Client: The target is a DUF3019 domain-containing protein from Marinicella sediminis, possibly just one domain of it, and the binder is a nanobody.

Target sequence: MWQPLLWAQQPDTADQGVKLIIKPHICVAPRGESSCISWIDVFWESDQATDLCLYVSEQDQSLKCWQQQLAGSHRHHVTLINNLDFWLASIQNNTLLARSTVKFAALQPHRKHNRRRNALPWSFQNP

Starting nanobody: DVQLVESGGGSVQAGGSLRLSCAASGKIPLILTMGWFRQAPGKEREGVAAGDRYDGSTYYADSVKGRFTVSLDNAENTVYLQMNSLKPEDTALYYCAASRRTGAGVFSPGFYNYWGQGTQVTVSS

Predicted complex (target, then binder):
Amino acid sequence: MWQPLLWAQQPDTADQGVKLIIKPHICVAPRGESSCISWIDVFWESDQATDLCLYVSEQDQSLKCWQQQLAGSHRHHVTLINNLDFWLASIQNNTLLARSTVKFAALQPHRKHNRRRNALPWSFQNP
Amino acid sequence: DVQLVESGGGSVQAGGSLRLSCAASGKIPLILTMGWFRQAPGKEREGVAAGDRYDGSTYYADSVKGRFTVSLDNAENTVYLQMNSLKPEDTALYYCAASRRTGAGVFSPGFYNYWGQGTQVTVSS
């Protein structure tokens, strides 16, 4: 026997979840640089109206807070030197509702071999 | 803006157990990771165990795996370290730490933003 969309028509808990979407989810530093500069677009949505704030690991002040909303967005300018965590926390009880990470990647510098000889197409066994 | 207070330290004979507690207060939303470090006299501070407050992942130093258990009580904003089968080499000042970060590096002191004052654990033969 099938129940007609029971959970969708009877939202009675806050545990239906909060979704956090971060774009981009990776920031690649240009070759030869140790940091990546980007605008990060943050979106969230919830099954139930909630009071929450958005945080980022680089600072202890929240980026933005919402009261009794089902969704929100924020755009944050960052200079990454390592992975950067974004998360949402409940205002009432400080519960961690959602978390997402922007990964930092640095292109490795071109590896220079100190070869006296040019890259000859001849023998690989000739020391 | 985050304060950490350890408790539960003390003296015990080898083979015994202790449970350490660390209560967090202040800006609780800033804490993604909580961990334990220890420092014995004449030695460098080393990471012992850590826990992720969101997904519940736990991490242990090889020297304590199977003997120590970290757990988190998010309702009380408290991290625990259950220490079983204690050995004299576990004698150290144990520190609670908290971080705004998650992921790799949980055993590096530089990963953590906030520190407690420490609680002494002494294990006698």

Where do they meet?

Consultant: On target strands carrying Tyr55, Asp85, Trp87, Ala89 and the stretch from Asn94 to Arg99, plus the loop from Ser57 to Asp60. All three nanobody CDR loops take part. Numbering runs sequentially along each chain, with no antibody scheme. Every structure and outcome here is a prediction, with no measured affinity behind it.

Client: What does Arg100His do in the binder's CDR3?

Consultant: It underperforms the starting design in silico by a wide margin. Arg100 hydrogen-bonds to the backbone of target Ser57 and lies against Ser57, Gln59 and Trp87. Histidine is shorter and mostly uncharged, so it probably cannot do the same, and the variant has no reliable docking position.

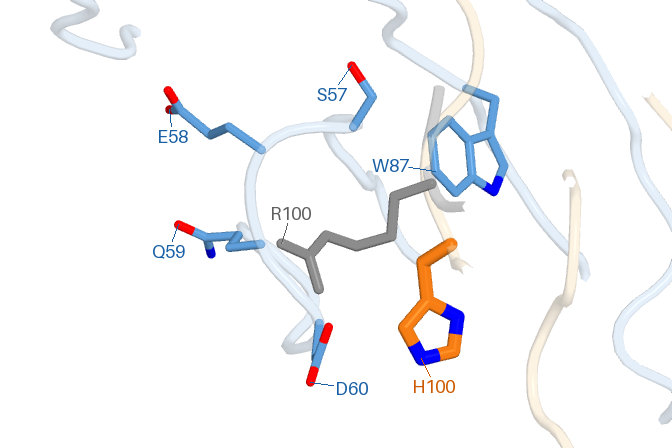
Arg100His near target Ser57, Gln59, Asp60 and Trp87, with the old side chain gray, the new one orange and target residues blue. In every panel, a dashed line is a polar contact in that particular model; a bond that most other predictions lack is treated as absent in the text.

Client: And Tyr54Thr, in CDR2?

Consultant: This variant heavily underperforms the start in silico. The tyrosine covers target Leu96, Ala98 and Arg99. Threonine's short, branched side chain probably leaves that patch exposed, and the complex becomes uncertain.

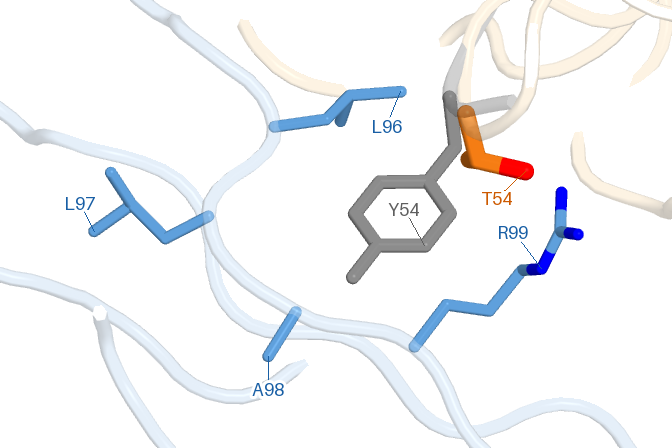
Tyr54Thr beside target Leu96, Ala98 and Arg99.

Client: How does Arg100Gln fare?

Consultant: It underperforms badly in silico, with no dependable binding mode. Glutamine can donate hydrogen bonds, but lacks arginine's reach and charge, which may matter beside a target loop holding Glu58 and Asp60.

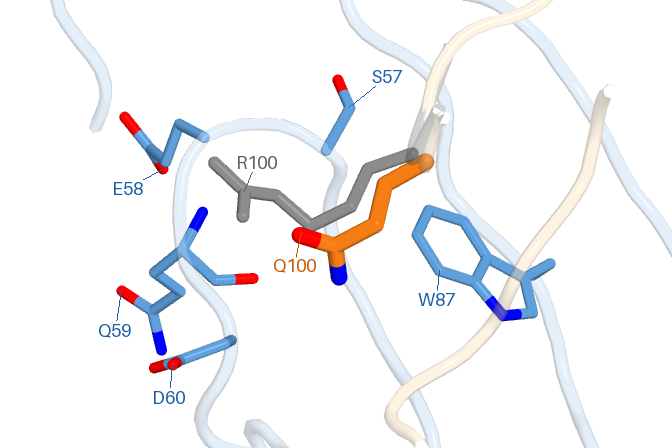
Arg100Gln with target Ser57 to Asp60 and Trp87.

Client: What about Arg100Pro?

Consultant: In silico it underperforms the start by far, and its placement is unresolved. Proline has no side-chain donor for target Ser57, offers little to lay against Gln59 and Trp87, and may also bend CDR3.

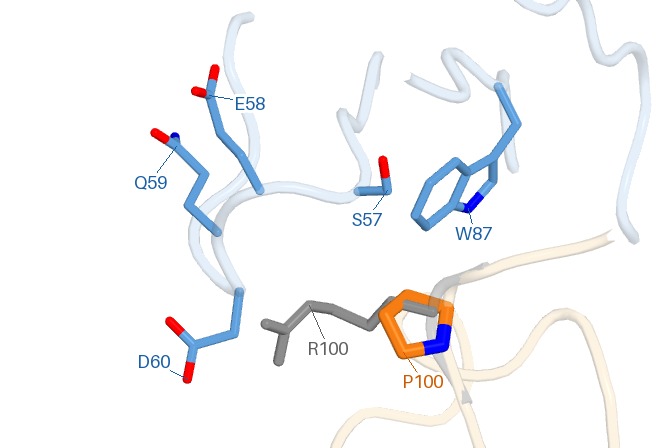
Arg100Pro with target Ser57 to Asp60 and Trp87.

Client: What happens with Ile28Arg, in CDR1?

Consultant: The variant sharply underperforms in silico. Ile28 rests against target Asn94, while the arginine version finds no convincing fit. A long, charged chain may be a poor substitute for that compact nonpolar contact.

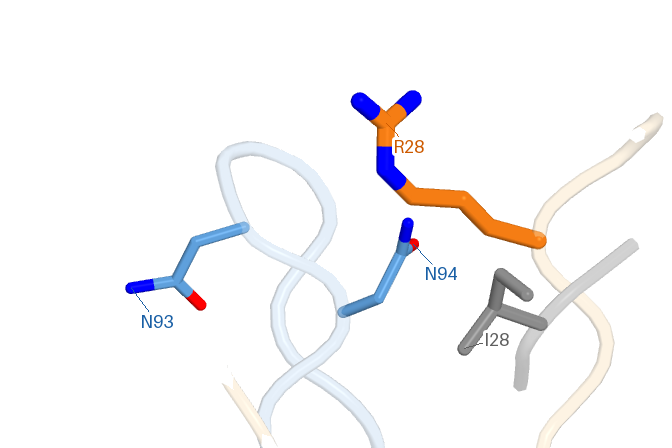
Ile28Arg beside target Asn93 and Asn94.

Client: And Arg101Lys, in CDR3?

Consultant: It greatly underperforms in silico, despite keeping the charge. Arg101 only grazes target Ser57, Asn82, Asn83 and Asp85, yet with lysine the docking becomes unreliable. Such light contacts do not explain so large a drop.

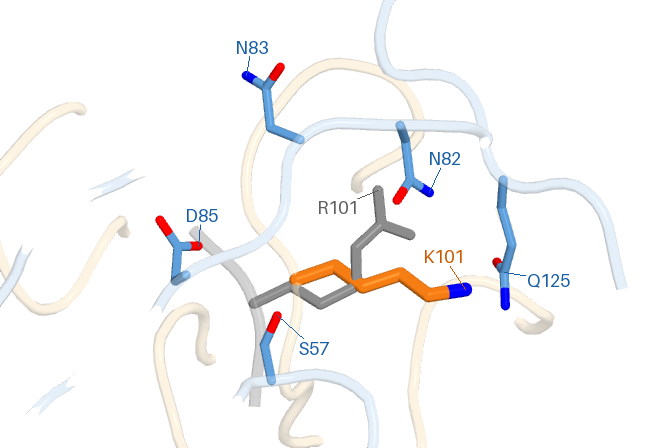
Arg101Lys near target Ser57, Asn82, Asn83 and Asp85.

Client: How does Tyr54Ile compare?

Consultant: It underperforms the start in silico, again by a lot. Isoleucine still touches target Leu96 and Arg99 but loses Ala98, and a new hydrogen bond from binder Thr102 to target Asp85 does not compensate. Branching next to the backbone, as in threonine, may suit this patch poorly.

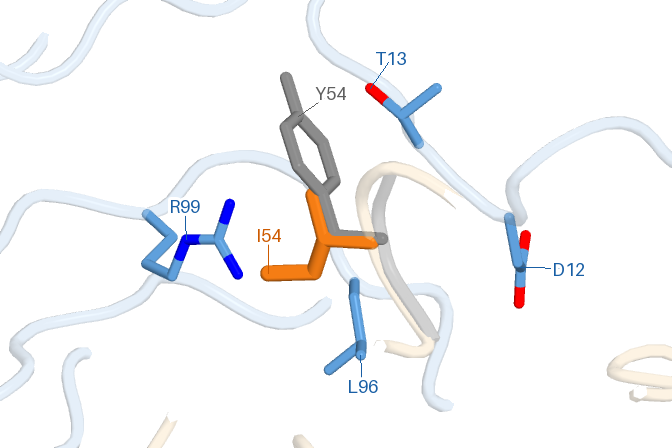
Tyr54Ile with target Leu96 and Arg99.

Client: What does Leu32Phe do in CDR1?

Consultant: This swap underperforms steeply in silico. Leu32 nestles among target Asp85, Trp87 and Leu96, whereas the phenylalanine variant has no trustworthy placement. The larger, rigid ring plausibly crowds that space.

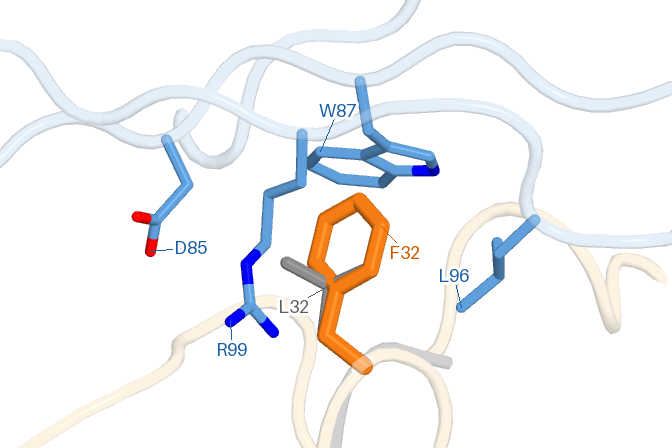
Leu32Phe among target Asp85, Trp87, Leu96 and Arg99.

Client: And Tyr54Lys?

Consultant: It underperforms severely in silico, with no well-defined complex. Lysine would bring a positive charge close to target Arg99 and probably cover the nonpolar Leu96 and Ala98 less well than the ring does.

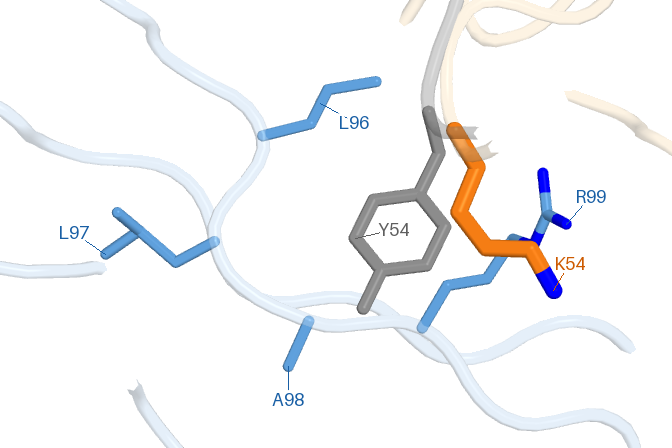
Tyr54Lys beside target Leu96, Ala98 and Arg99.

Client: What about Tyr54Leu?

Consultant: It outperforms the start in silico and becomes the best design so far. Leucine keeps all of tyrosine's target partners, Leu96, Ala98 and Arg99, so the ring is dispensable. Elsewhere, the backbone of binder Arg100 gains a hydrogen bond to target Ser57, and binder Thr102 gains one to target Asp85. That second bond also appears with isoleucine, so it cannot explain the gain alone. Leucine branches farther from the backbone, which probably lets it cover the whole patch.

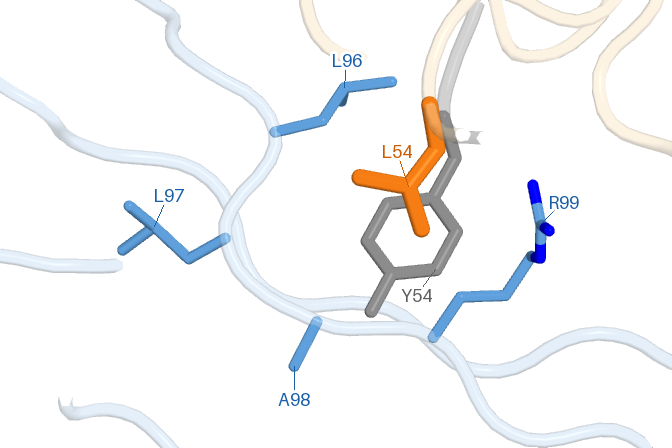
Tyr54Leu beside target Leu96, Ala98 and Arg99.

Client: With Leu54 carried forward, what does Gly103Ala do in CDR3?

Consultant: It underperforms the best design so far in silico by a large margin. Neither residue has a lasting contact with the target, but the newly gained bond from binder Thr102 to target Asp85 disappears. Glycine may allow a loop shape that alanine resists.

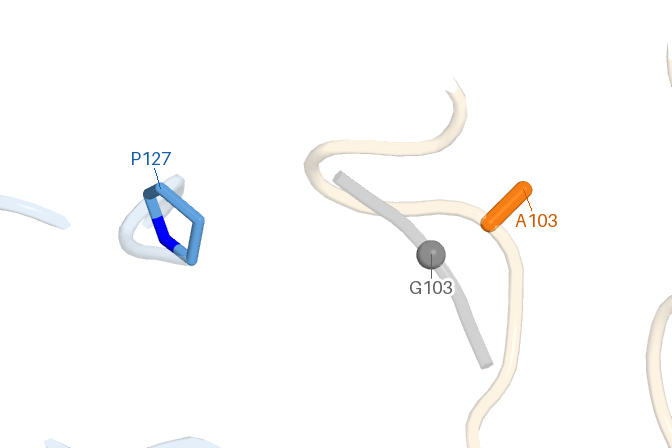
Gly103Ala with target Pro127.

Client: And Arg100Ile?

Consultant: In silico, it underperforms drastically. In the Leu54 design, Arg100 hydrogen-bonds to target Ser57, lies along Gln59 and Trp87, and forms a salt bridge with Asp60. Isoleucine's side chain can supply neither hydrogen bond nor charge, and no clear binding mode emerges.

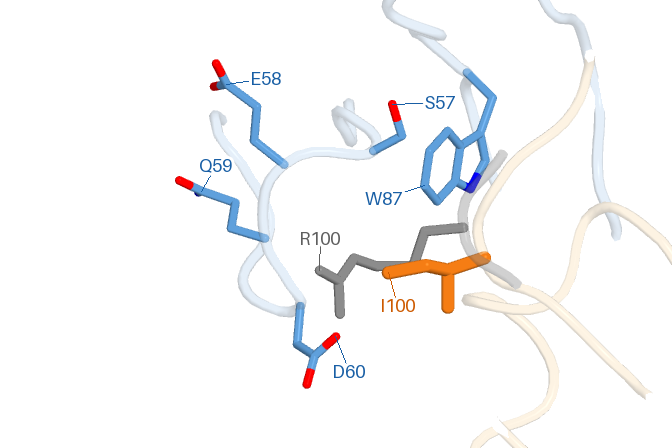
Arg100Ile with target Ser57 to Asp60 and Trp87.

Client: How about Arg100Gly?

Consultant: It also strongly underperforms in silico and cannot be placed with confidence. Glycine removes the side chain that reaches target Ser57, Gln59, Asp60 and Trp87. Since neither a small, a polar nor a nonpolar replacement holds up, arginine's length, charge and hydrogen bonding probably work together.

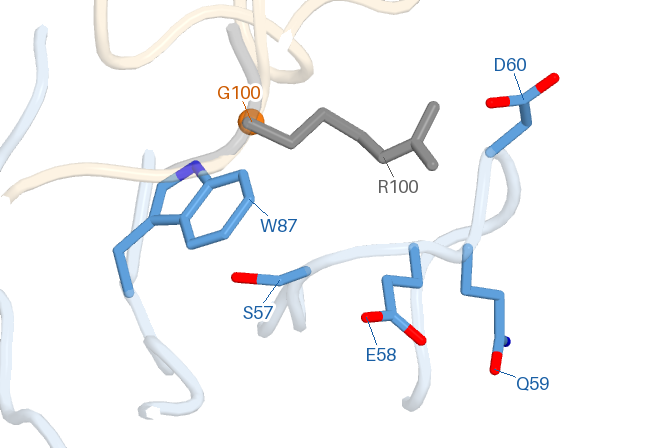
Arg100Gly with target Ser57 to Asp60 and Trp87.

Client: What does Pro29Leu do in CDR1?

Consultant: It outperforms the Leu54 design in silico by a wide margin and is now the best design so far. Leucine retains proline's backbone hydrogen bond to target Trp87 and its contacts with Ala89 and Asn94. It leaves target Tyr55 but reaches Ile91 and Thr95, so the longer nonpolar chain probably fills this area better. The gain comes despite three losses between binder and target: Leu32 against Leu96, the Arg100 salt bridge to Asp60, and the Thr102 bond to Asp85 that came with Leu54.

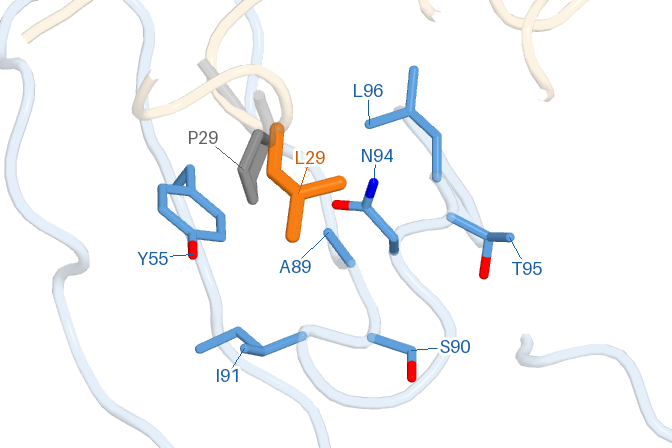
Pro29Leu among target Tyr55, Ala89, Ile91, Asn94 and Thr95.

Client: With Leu29 and Leu54 in place, how does Ile28Tyr fare?

Consultant: It underperforms heavily in silico, leaving the docking in doubt. Like arginine, tyrosine is much larger than the isoleucine that touches target Asn94, which suggests this position has little tolerance for bulk.

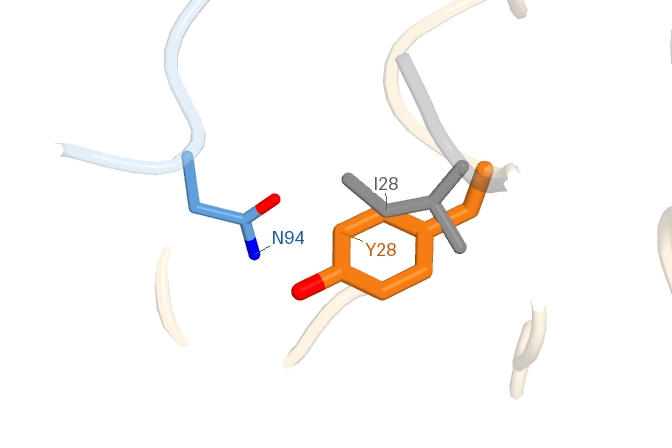
Ile28Tyr beside target Asn94.

Client: And Asp55Trp, in the binder's CDR2?

Consultant: The variant underperforms by far in silico. Binder Asp55 forms a salt bridge with target Arg99. Tryptophan removes the charge and adds a large ring, and no credible complex results. This swap alone cannot separate the two effects.

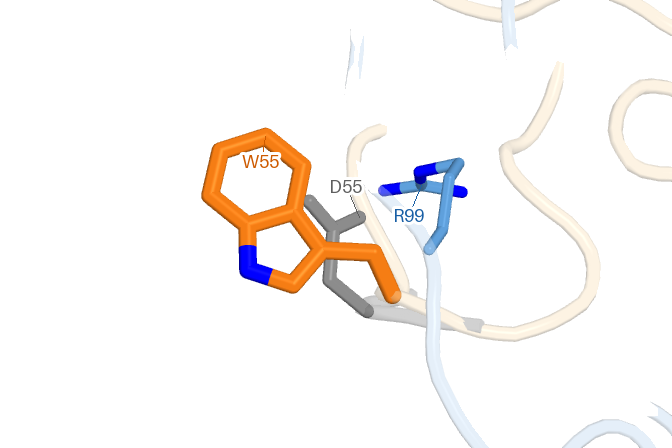
Asp55Trp beside target Arg99.

Client: What about Asp55Ser?

Consultant: It roughly matches the best design so far in silico, so Asp55 stays. Serine only brushes target Arg99, while binder Thr102 lies against target Asp85 and regains its hydrogen bond there. The salt bridge thus looks expendable, perhaps because binder Asp52 also pairs with Arg99, and tryptophan's problem is more likely its bulk.

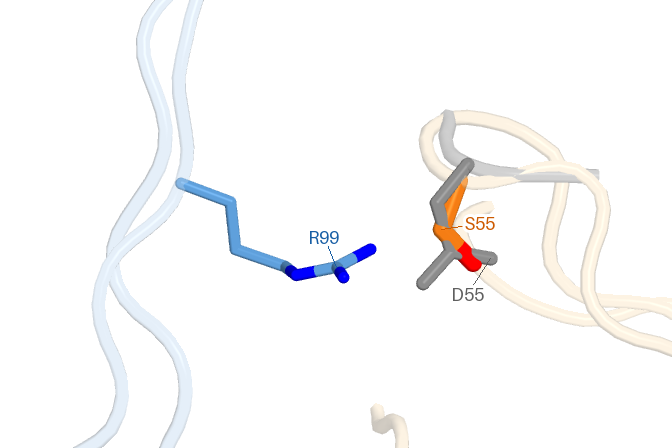
Asp55Ser beside target Arg99.

Client: And Thr102Ser, in CDR3?

Consultant: It outperforms the best design so far in silico and takes its place. Serine keeps threonine's backbone hydrogen bond to target Asp85 and its contact with Arg99, and adds hydrogen bonds to both. Without the methyl group, the hydroxyl probably has more freedom to orient between these charged residues.

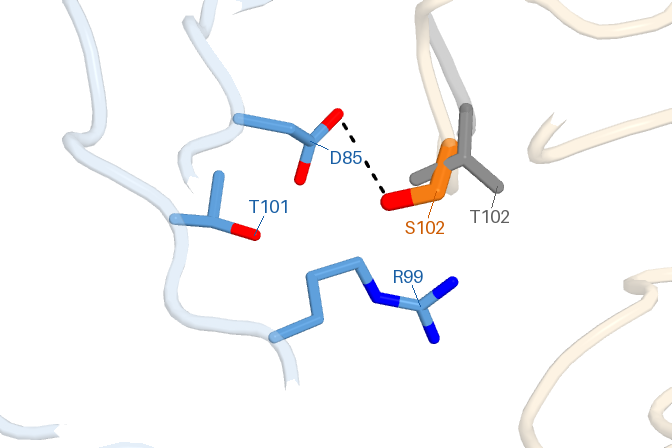
Thr102Ser with target Asp85, Arg99 and Thr101.

Client: Which design comes out best overall?

Consultant: The one combining Pro29Leu, Tyr54Leu and Thr102Ser. It far outperforms the start in silico, and its interface is predicted with confidence.

Final nanobody: DVQLVESGGGSVQAGGSLRLSCAASGKILLILTMGWFRQAPGKEREGVAAGDRLDGSTYYADSVKGRFTVSLDNAENTVYLQMNSLKPEDTALYYCAASRRSGAGVFSPGFYNYWGQGTQVTVSS

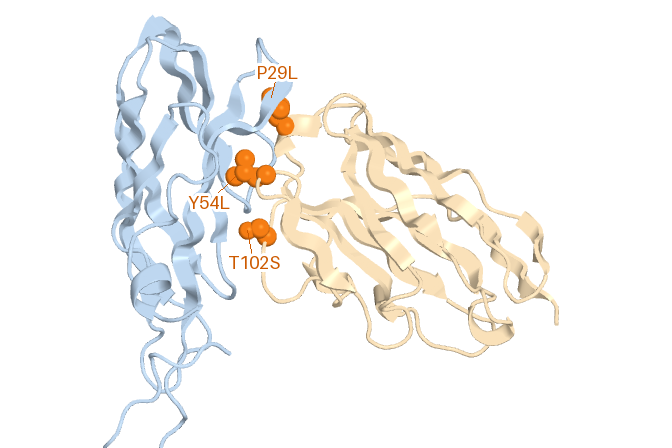
The whole final complex, with the target pale blue, the binder pale orange and the side chains that differ from the start as orange spheres.

Client: So what does this target want from a binder?

Consultant: The predictions favor well-fitted aliphatic side chains on the target's strands. Binder Leu29 reaches target Ala89, Ile91, Asn94 and Thr95, and binder Leu54 covers Leu96, Ala98 and Arg99. In support, binder Ile28 meets target Asn94, Leu30 meets Tyr55 and Asp60, and Leu32 meets Asp85 and Trp87.

For polar contacts, they favor arginine at binder position 100, facing the target's Ser57 loop, and serine at 102, linking target Asp85 and Arg99. Binder Asp52 and Asp55 both pair with that arginine, though serine does about as well at 55.

They disfavor bulkier side chains at binder positions 28, 32 and 55, threonine, isoleucine or lysine at 54, and every replacement tried at 100. They also favor keeping binder Arg101 and Gly103, where even conservative swaps cost heavily despite little direct contact with the target.